# Shaping a nanobody against an archaeal oxidase-like domain

A tryptophan, flanked by a leucine and a lysine, sits where a helix gives way to a loop on the target, a pyridoxamine 5'-phosphate oxidase N-terminal domain-containing protein from a Candidatus Bathyarchaeota archaeon. The binder is a 117-residue nanobody.

Target sequence: MVSLREVINKFGTLSHVVLATVEGTKPRLRPMTLVRHGASFFFATGSEANKVKQLESNPQVEIILQWKEEPNNGYIRLDGKAVRETNKETVADLYERFEYLSKLWKGPDDPTLVVYRVEARNYDYMKPGEWASIKIG

Starting nanobody: QVQLVESGGGLVQSGDSLRLSCTASGRDIDIIKMGWYRQAPGKRRELVADIGLNGSADYADSVKGRFTISRDNTKDTVYLQMNSLKPEDTAVYYCNALTDYYPGPYWGKGTQVTVSS

Backbone model:
């Protein structure tokens, strides 16, 4: 039995994923850094990014993590929403915890730093060696 | 993938000025920070200046007051205005960019700056 904890642990505390957003009726994709803090996932971006405009209009997202493993590669798809994280203490905690953020922005109060919290609805886990994914959540 | 193209290097005399530029091109990836590094023969690559999205800049002590970094976010271009050049500023100057994606900076191929006495 695959637990939610096992799925979340596959992401680790920092992972490299592909983030899908919606622009009108069109799908949009880009690579993203995804971080975990407590039970939630987050990502950070610049305030003028196209993804910010897209998420302000439609918060629906899908995120995929892929990795190479024998006999077959694995992946996890996360379905959910990405909403602006407005709690300043949470943004400050993320900034202090994840060094890559301080390499990009000078402080947690930088107006060009925008953090999104990912509210997962469910996960689809394609475990290596399996030929059907397992839905969790 | 981001490609960085530097320009503006050359051979100048001590006391002269040069302006370097670097334009990022390629995929729709958001560039958060851009900067200039330099490497003289036999030395480690060192930070010269960097600049964030809000225009906040940092400089190496050796260039403060002489060099100015700026960026045009609409063109994904960073500039380094180098005034009062010294022979010690002779190096290959590299542009870099950091994105909201991992893992590390994208680097340009570099542009040579040579300052003769």
């Amino acid at each position: 039995m695959v637990s939610l904890r096992e799925v979340i642990n596959k992401f680790g505390t920092l992972s490299h994923v592909v983030l899908a957003t919606v622009e009108g009726t069109k799908p949009r994709l880009r690579p993203m850094t995804l971080v975990r803090h407590g039970a939630s996932f987050f990502f950070a971006t610049g305030s003028e990014a196209n993804k910010v405009k897209q998420l302000e209009s439609n918060p629906q997202v899908e995120i995929i993590l892929q990795w190479k493993e024998e006999p077959n590669n694995g992946y996890i798809r996360l379905d959910g929403k990405a909403v602006r994280e407005t709690n300043k203490e949470t943004v400050a905690d993320l900034y202090e915890r994840f060094e890559y953020l301080s390499k990009l922005w000078k402080g947690p109060d930088d107006p060009t730093l925008v953090v999104y919290r990912v509210e997962a609805r469910n996960y689809d886990y394609m475990k290596p060696g399996e030929w059907a994914s397992i839905k969790i959540g | 993938q981001v490609q960085l193209v530097e320009s503006g290097g050359g051979l100048v005399q001590s006391g002269d000025s040069l302006r370097l530029s670097c334009t990022a091109s390629g995929r729709d990836i958001d560039i958060i920070k851009m900067g200039w590094y330099r490497q003289a023969p036999g030395k480690r690559r060192e930070l010269v200046a960097d600049i964030g999205l809000n225009g906040s800049a940092d400089y190496a002590d050796s260039v403060k007051g002489r060099f100015t970094i700026s960026r045009d976010n609409t063109k994904d271009t960073v500039y380094l205005q180098m005034n009062s050049l010294k022979p010690e500023d002779t190096a290959v100057y590299y542009c870099n960019a950091l994105t909201d994606y991992y893992p590390g900076p994208y680097w340009g191929k570099g542009t040579q700056v040579t300052v003769s006495s």

All structures and binding effects described here come from prediction, and none from laboratory testing. Residues are numbered sequentially along each chain, not by an antibody scheme.

The target's tryptophan is Trp105, between Leu104 and Lys106. The site also includes a strand surface around His16, Pro31 and Met32, and a polar patch at Thr45 and Lys51. The nanobody meets it with three loops, CDR1, CDR2 and CDR3. Each design makes one or more swaps in the baseline, the best sequence so far, and is compared with it. Swaps always name binder residues.

## The starting contacts of the three loops

What does Ile29→Phe do in CDR1, where the isoleucine has no lasting contact with the target? The predicted effect is negative. Phenylalanine finds no partner either, so the contacts do not explain the loss.

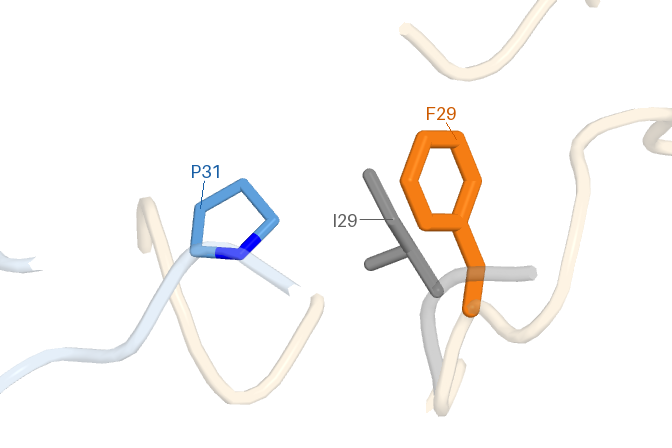
Ile29→Phe near target Pro31, with the old side chain in gray, the new one in orange and the target's residues in blue. Dashes in these pictures mark polar contacts in a single prediction; the text counts only contacts that most of the models share.

How does Leu53→Arg fare in CDR2, where leucine rests against target Thr112? The modelled interaction gets weaker. Arginine leaves Thr112 and only grazes target Glu48, while binder Asp30 loses its salt bridge to target Lys51. New hydrogen bonds elsewhere apparently do not repay the lost packing and charge pairing.

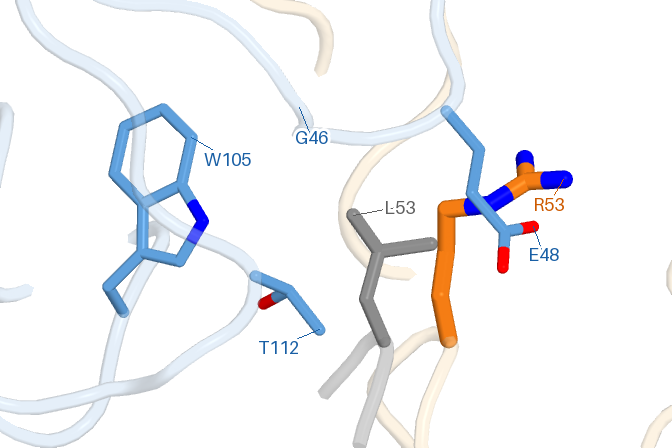
Leu53→Arg with target Gly46, Glu48, Trp105 and Thr112.

What follows from Ile32→Thr, at a CDR1 residue lying against target Leu104 and Trp105? It is predicted to weaken binding sharply. Threonine still reaches Trp105 but loses Leu104. A shorter side chain bearing a hydroxyl probably covers this hydrophobic pair poorly.

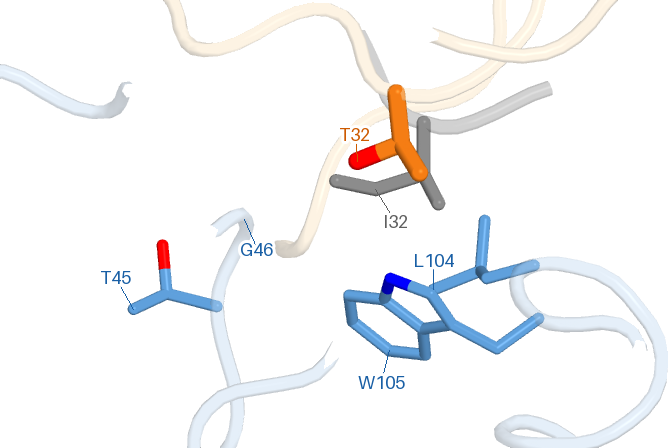
Ile32→Thr with target Thr45, Gly46, Leu104 and Trp105.

What about Tyr102→Pro in CDR3, where the backbone hydrogen-bonds to target Thr33? The swap is computed to be unfavorable. The bond disappears, and proline only brushes target His16. Proline lacks an amide hydrogen and restricts the backbone, which may not suit the loop in this setting.

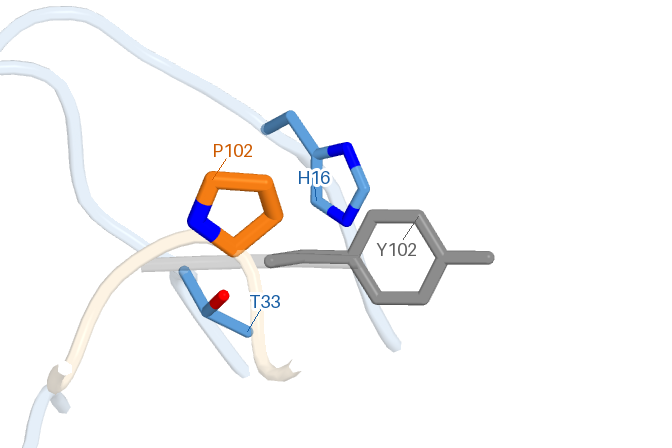
Tyr102→Pro with target His16 and Thr33.

How does Asn54→Tyr + Ser56→Glu + Asp100→Thr + Tyr101→Asp turn out? In CDR2, Asn54 skims target Asp110 and Thr112, and Ser56 hydrogen-bonds to target Lys106. In CDR3, Asp100 lies on target Met32, hydrogen-bonds to Thr45 and pairs with Lys51, while Tyr101 covers target His16, Pro31 and Met32.

The modelled interaction gets much weaker. Tyr54 gains packing on target Pro111 and Thr112, but Glu56 puts a negative charge beside target Asp110. Thr100 touches target Thr45 and Trp105 without the salt bridge, and Asp101 retains only Pro31. Repulsion and lost contacts are plausible causes, though no single swap can be blamed.

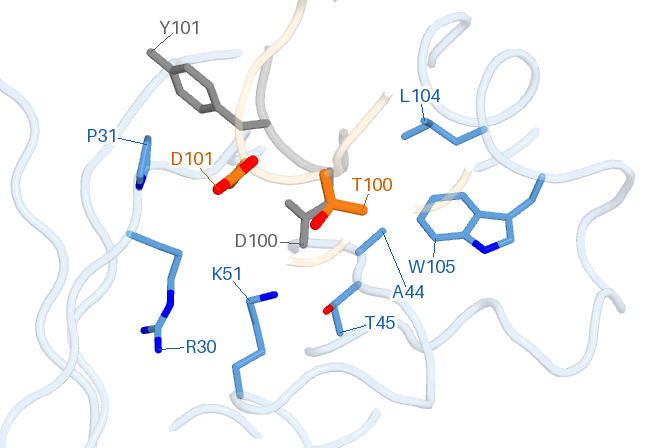
Asp100→Thr and Tyr101→Asp with target Arg30, Pro31, Thr45, Lys51 and Trp105.

## Around the tryptophan and the strand surface

What happens with Gly52→Tyr, at a CDR2 position with no stable target contact? The predicted effect is positive, and this design becomes the baseline. Tyrosine lies against target Leu104, Trp105 and Lys106, and binder Asn54 settles on target Asp110. The ring probably fills space that glycine leaves empty, outweighing the loss of Ser56's hydrogen bond and of binder Lys33's packing on Leu104.

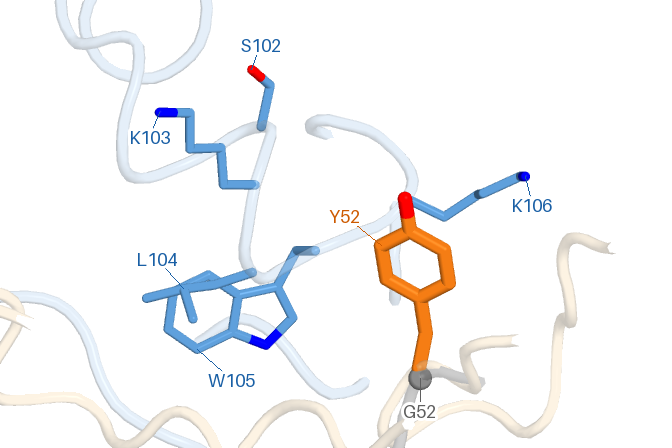
Gly52→Tyr with target residues Ser102 through Lys106.

Where does Asp28→Asn + Asp58→Tyr + Thr99→Gly + Tyr101→Ser lead? Asp28 and Thr99 lightly touch target Leu29 and Leu104, respectively. Asp58 forms a salt bridge with target Lys106, and Tyr101 spans target His16, Pro31 and Met32.

The combination is predicted to weaken binding. Asn28 and Gly99 remain marginal, Tyr58 has no steady partner, and Ser101 keeps only Pro31. Binder Tyr102 takes over the strand surface but gives up its bond to target Thr33. The swaps seem to remove interactions with little in return.

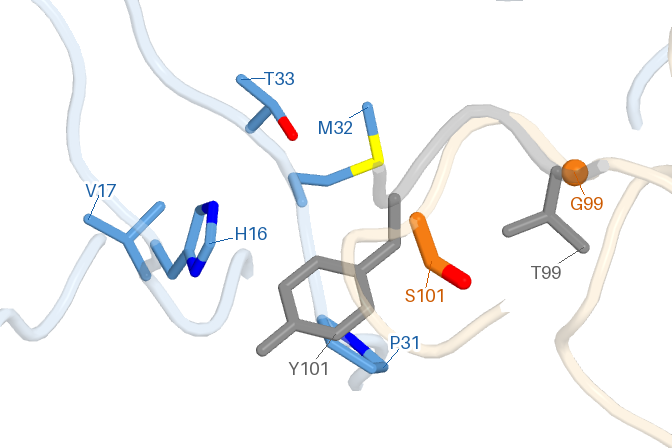
Tyr101→Ser and Thr99→Gly with target His16, Pro31, Met32 and Thr33.

What comes of Tyr52→Phe + Asn54→Ser + Tyr101→Asp + Tyr102→Pro? Tyr52 covers target residues 104 to 106, Asn54 hydrogen-bonds to target Asp110, and Tyr101 occupies the strand surface. Tyr102 bonds to target Thr33 and leans on target Tyr100 and Lys103.

The modelled interaction is essentially unchanged, so the baseline stays. Phe52 keeps all of tyrosine's packing partners, suggesting that the ring matters more than the hydroxyl. Ser54 makes only slight contact and Asp101 holds just target Pro31, but Pro102 now covers target His16, Pro31 and Met32. That coverage, with new CDR1 hydrogen bonds, may explain why proline is tolerated in this company.

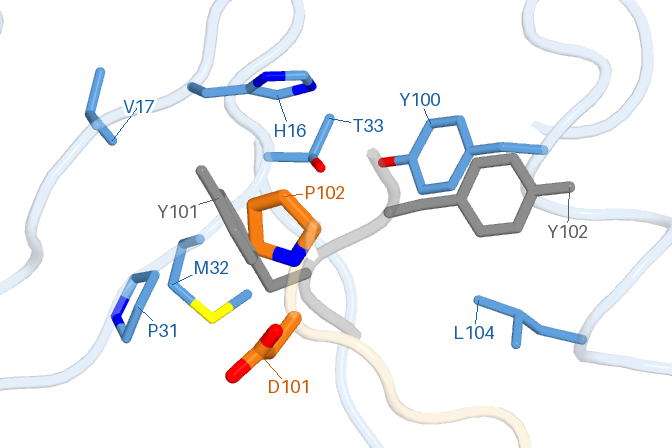
Tyr102→Pro and Tyr101→Asp with target His16, Pro31, Met32 and Thr33.

## The polar patch and its neighbors

What is the effect of Asp30→Asn + Asn54→Ser + Asp58→Asn + Tyr101→Glu? Asp30 touches target Ala49 and pairs with Lys51. Asn54 bonds to target Asp110, Asp58 pairs with target Lys106, and Tyr101 lies on the strand surface.

The set is computed to be favorable, and all four swaps join Tyr52 in the new baseline. Glu101 rests on target Arg30 and forms a salt bridge with Lys51, while Asn30 keeps Ala49 and hydrogen-bonds to target Thr45. Ser54 and Asn58 give up their predecessors' bonds, and binder Tyr102 gains target His16 while losing Thr33. Glutamate's reach may let CDR3 take over a charge pairing from CDR1, but no swap here is isolated.

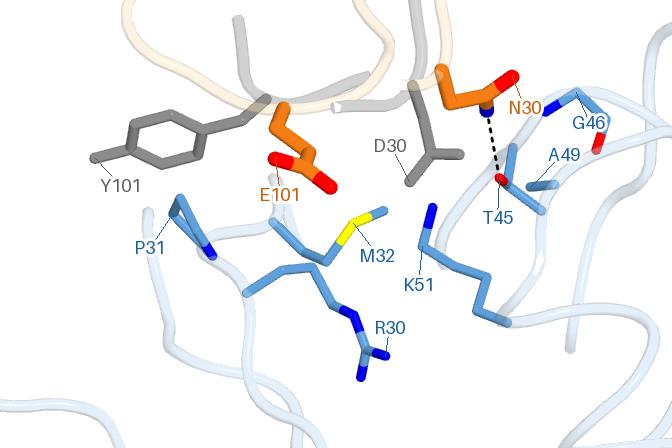
Tyr101→Glu and Asp30→Asn with target Arg30, Thr45, Ala49 and Lys51.

How does the baseline respond to Ile31→Val + Ser54→Asn + Ser56→Asp + Glu101→Tyr? Ile31 has no regular partner, Ser54 grazes target Asp110 and Thr112, Ser56 touches target Lys106, and Glu101 engages target Arg30 and Lys51.

The predicted effect is negative. Val31 stays out of contact, Asn54 regains its bond to Asp110, Asp56 pairs with Lys106, and Tyr101 returns to the strand surface. These gains come at the cost of Glu101's contacts, hinting that the glutamate is worth more.

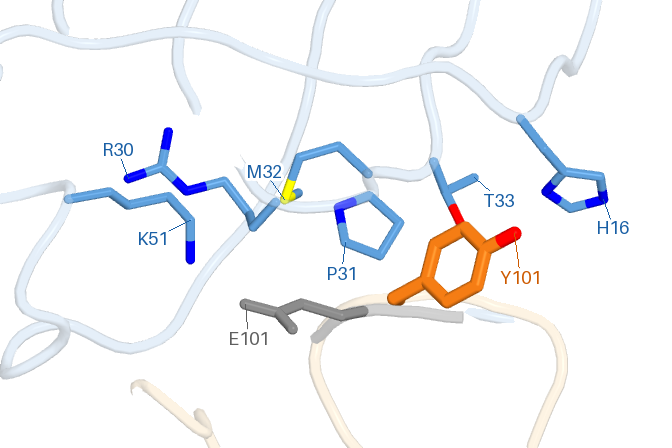
Glu101→Tyr with target His16, Arg30, Pro31, Met32 and Lys51.

What does Tyr102→Asn do, now that the tyrosine rests on target His16 and Pro31? Predicted binding stays about level, and the baseline is kept. Asparagine holds Pro31 and loses His16, so a large ring appears dispensable here.

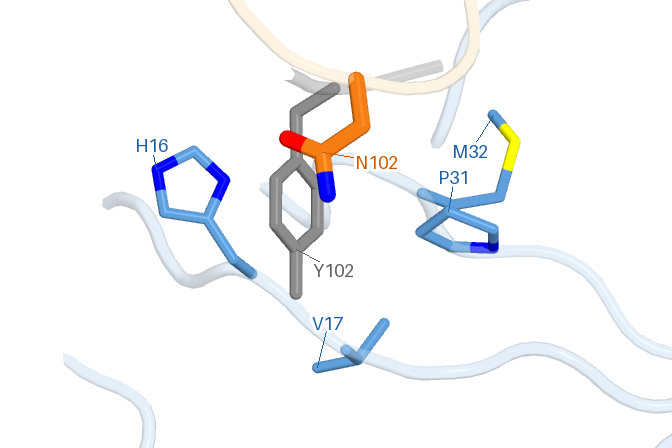
Tyr102→Asn with target His16, Val17, Pro31 and Met32.

What results from Ile31→Val + Tyr52→Gly + Ser56→Asp + Glu101→Tyr? Ile31 is out of contact, Tyr52 lies along target residues 104 to 106, Ser56 touches target Lys106, and Glu101 meets target Arg30 and Lys51.

The design is computed to be strongly unfavorable. Val31 and Gly52 have no steady contacts, and Tyr101 trades the salt bridge for strand packing. Asp56 touches Lys106 but now sits near the like charge of target Asp110. Losses on both sides of the site probably add up.

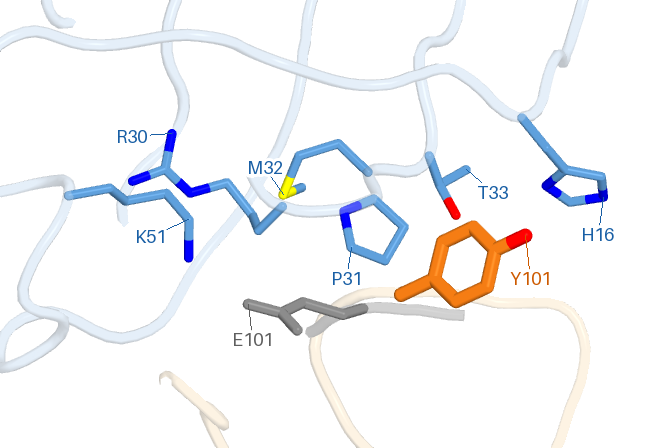
Glu101→Tyr with target His16, Arg30, Pro31, Met32, Thr33 and Lys51.

## The CDR2 side of the site

What does Tyr52→Gly do alone, at the residue covering target Leu104, Trp105 and Lys106? The modelled interaction gets weaker. Glycine replaces none of that packing, and binder Ser56 also loses Lys106. This isolated reversal supports a direct contribution from the tyrosine.

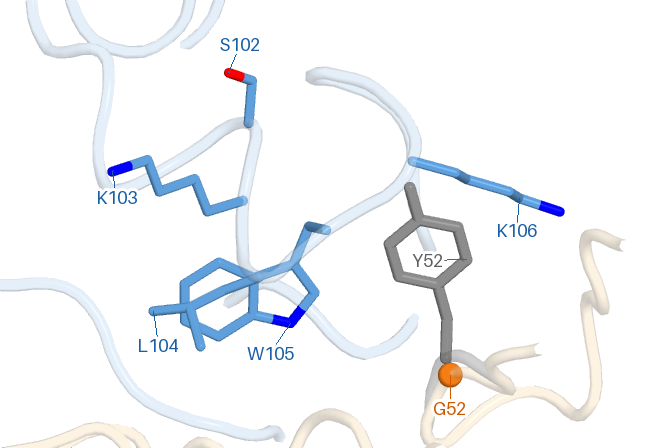
Tyr52→Gly with target residues Ser102 through Lys106.

How does Ile32→Val + Tyr52→Arg + Leu53→Asn + Glu101→Lys fare? Ile32 and Tyr52 share target Leu104 and Trp105, Leu53 rests on target Thr112, and Glu101 pairs with target Lys51.

It is predicted to weaken binding greatly. The model finds no reliable placement for the nanobody, so new contacts cannot be described. Reduced hydrophobic bulk and added positive charge near the target's lysines are possible causes.

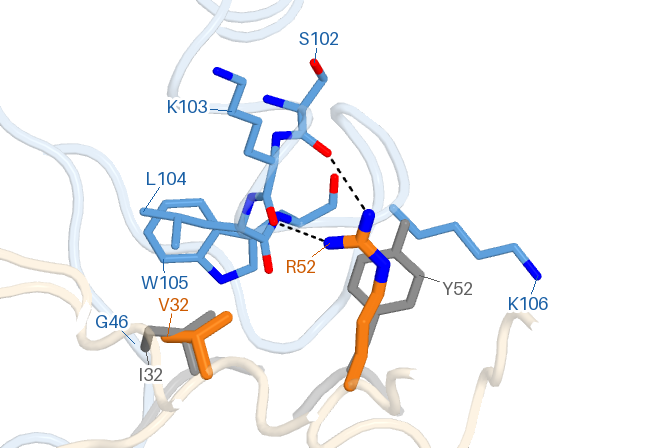
Tyr52→Arg and Ile32→Val with target Gly46, Leu104, Trp105 and Lys106.

What about Asn30→Met + Tyr52→Lys + Asp100→Ser + Tyr102→Val? Asn30 and Asp100 hydrogen-bond to target Thr45, and Asp100 also pairs with target Lys51. Tyr52 covers target residues 104 to 106, and Tyr102 touches target His16 and Pro31.

The predicted effect is negative. Met30 lies on target Gly46 and Ala49, and Val102 keeps Pro31. Lys52 retains tyrosine's partners and bonds to the backbone of target Ser102, while Ser100 bonds to target Thr33 and Ala44. These new bonds may not make up for those lost at Thr45 and Lys51.

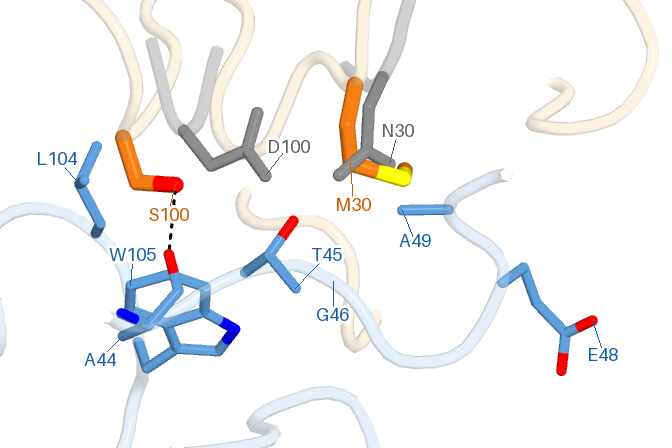
Asp100→Ser and Asn30→Met with target Ala44, Thr45, Gly46, Ala49 and Trp105.

What follows from Leu53→Thr, at the contact with target Thr112? The swap is computed to be unfavorable. Threonine still touches Thr112, so the contacts offer no clear explanation. Since arginine is also disfavored, the position may prefer a nonpolar side chain of leucine's size.

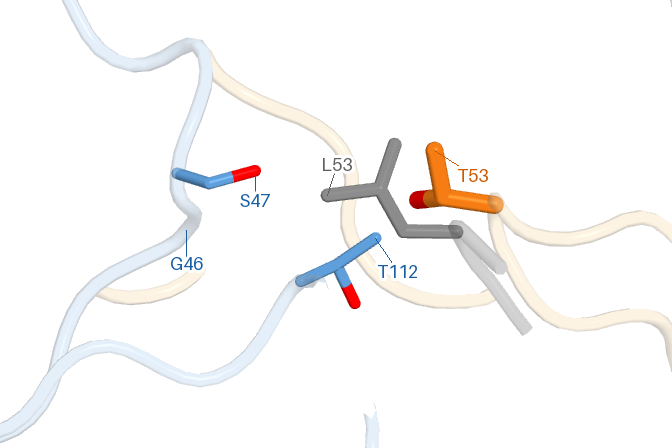
Leu53→Thr with target Gly46, Ser47 and Thr112.

Where does Arg27→Gly + Tyr52→Ile + Ser54→Asn + Glu101→Tyr lead? Arg27, in CDR1, sits near the like charge of target Arg28. Tyr52 covers target residues 104 to 106, Ser54 skims target Asp110, and Glu101 engages target Arg30 and Lys51.

The modelled interaction gets far weaker. Gly27 removes the like-charge pairing and Asn54 bonds to Asp110, but Ile52 misses target Leu104, and Tyr101 exchanges the salt bridge for strand packing. Those two losses are the likeliest causes, though they cannot be separated.

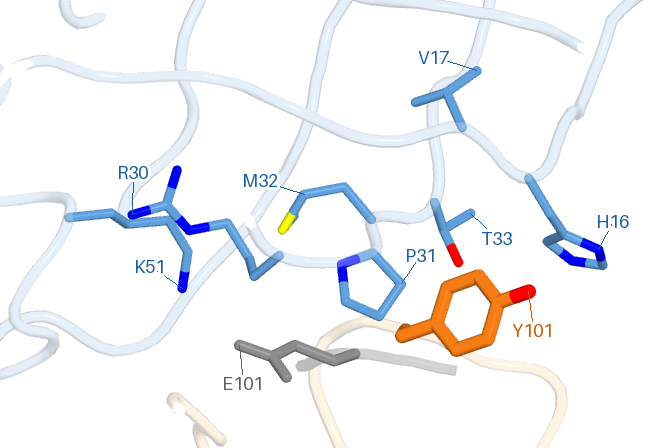
Glu101→Tyr with target His16, Val17, Arg30, Pro31, Met32 and Lys51.

What does Ser56→Ala do, where serine touches target Lys106? It is computed to be roughly neutral, and the baseline stays. Alanine keeps the contact, so the hydroxyl seems to add little.

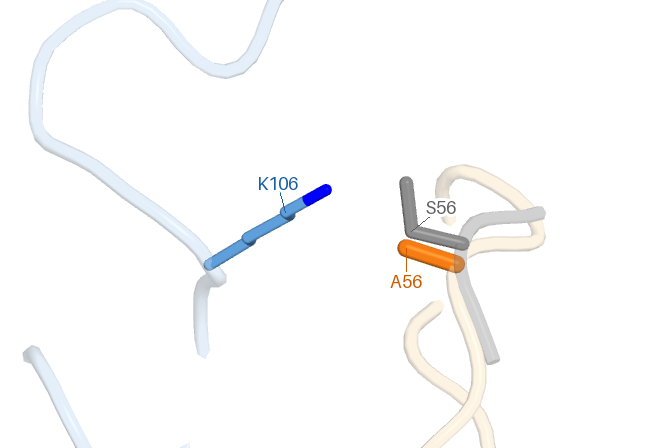
Ser56→Ala with target Lys106.

## What this target wants

The best design overall carries Asp30→Asn + Gly52→Tyr + Asn54→Ser + Asp58→Asn + Tyr101→Glu. It is predicted to bind much more strongly than the starting nanobody, with a confidently modelled interface.

Final nanobody: QVQLVESGGGLVQSGDSLRLSCTASGRDINIIKMGWYRQAPGKRRELVADIYLSGSANYADSVKGRFTISRDNTKDTVYLQMNSLKPEDTAVYYCNALTDEYPGPYWGKGTQVTVSS

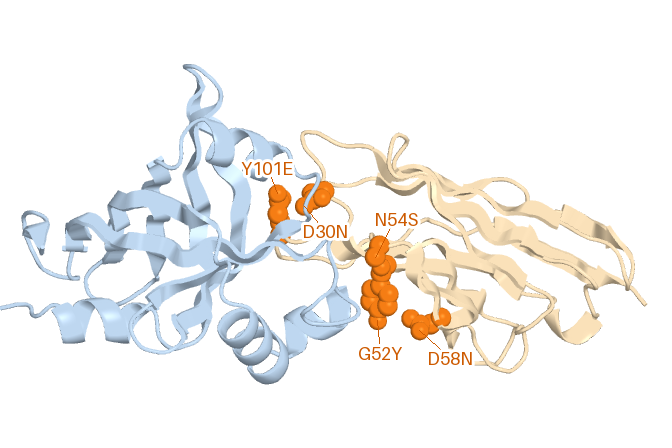
The final complex, with the target in pale blue, the binder in pale orange and the side chains that differ from the start as orange spheres.

The predictions favor hydrophobic cover over target Leu104 and Trp105, supplied by isoleucine at binder position 32 and an aromatic ring at 52. Beside them, leucine is preferred at 53, against target Thr112. Single swaps support all three positions. Binder Leu98 and Lys33 also contact the target's helix, but are never varied.

At the polar patch, the favored arrangement has binder Asp100 and Glu101 pairing with target Lys51, and binder Asn30 and Asp100 hydrogen-bonding to target Thr45. This evidence comes only from combined swaps. Binder positions 56 and 102 are more forgiving, accepting alanine and asparagine, respectively.

The predictions argue against threonine at binder position 32, glycine at 52, arginine or threonine at 53, and phenylalanine at 29. Less directly, they disfavor removing the CDR3 acids or placing an acid at 56, close to target Asp110.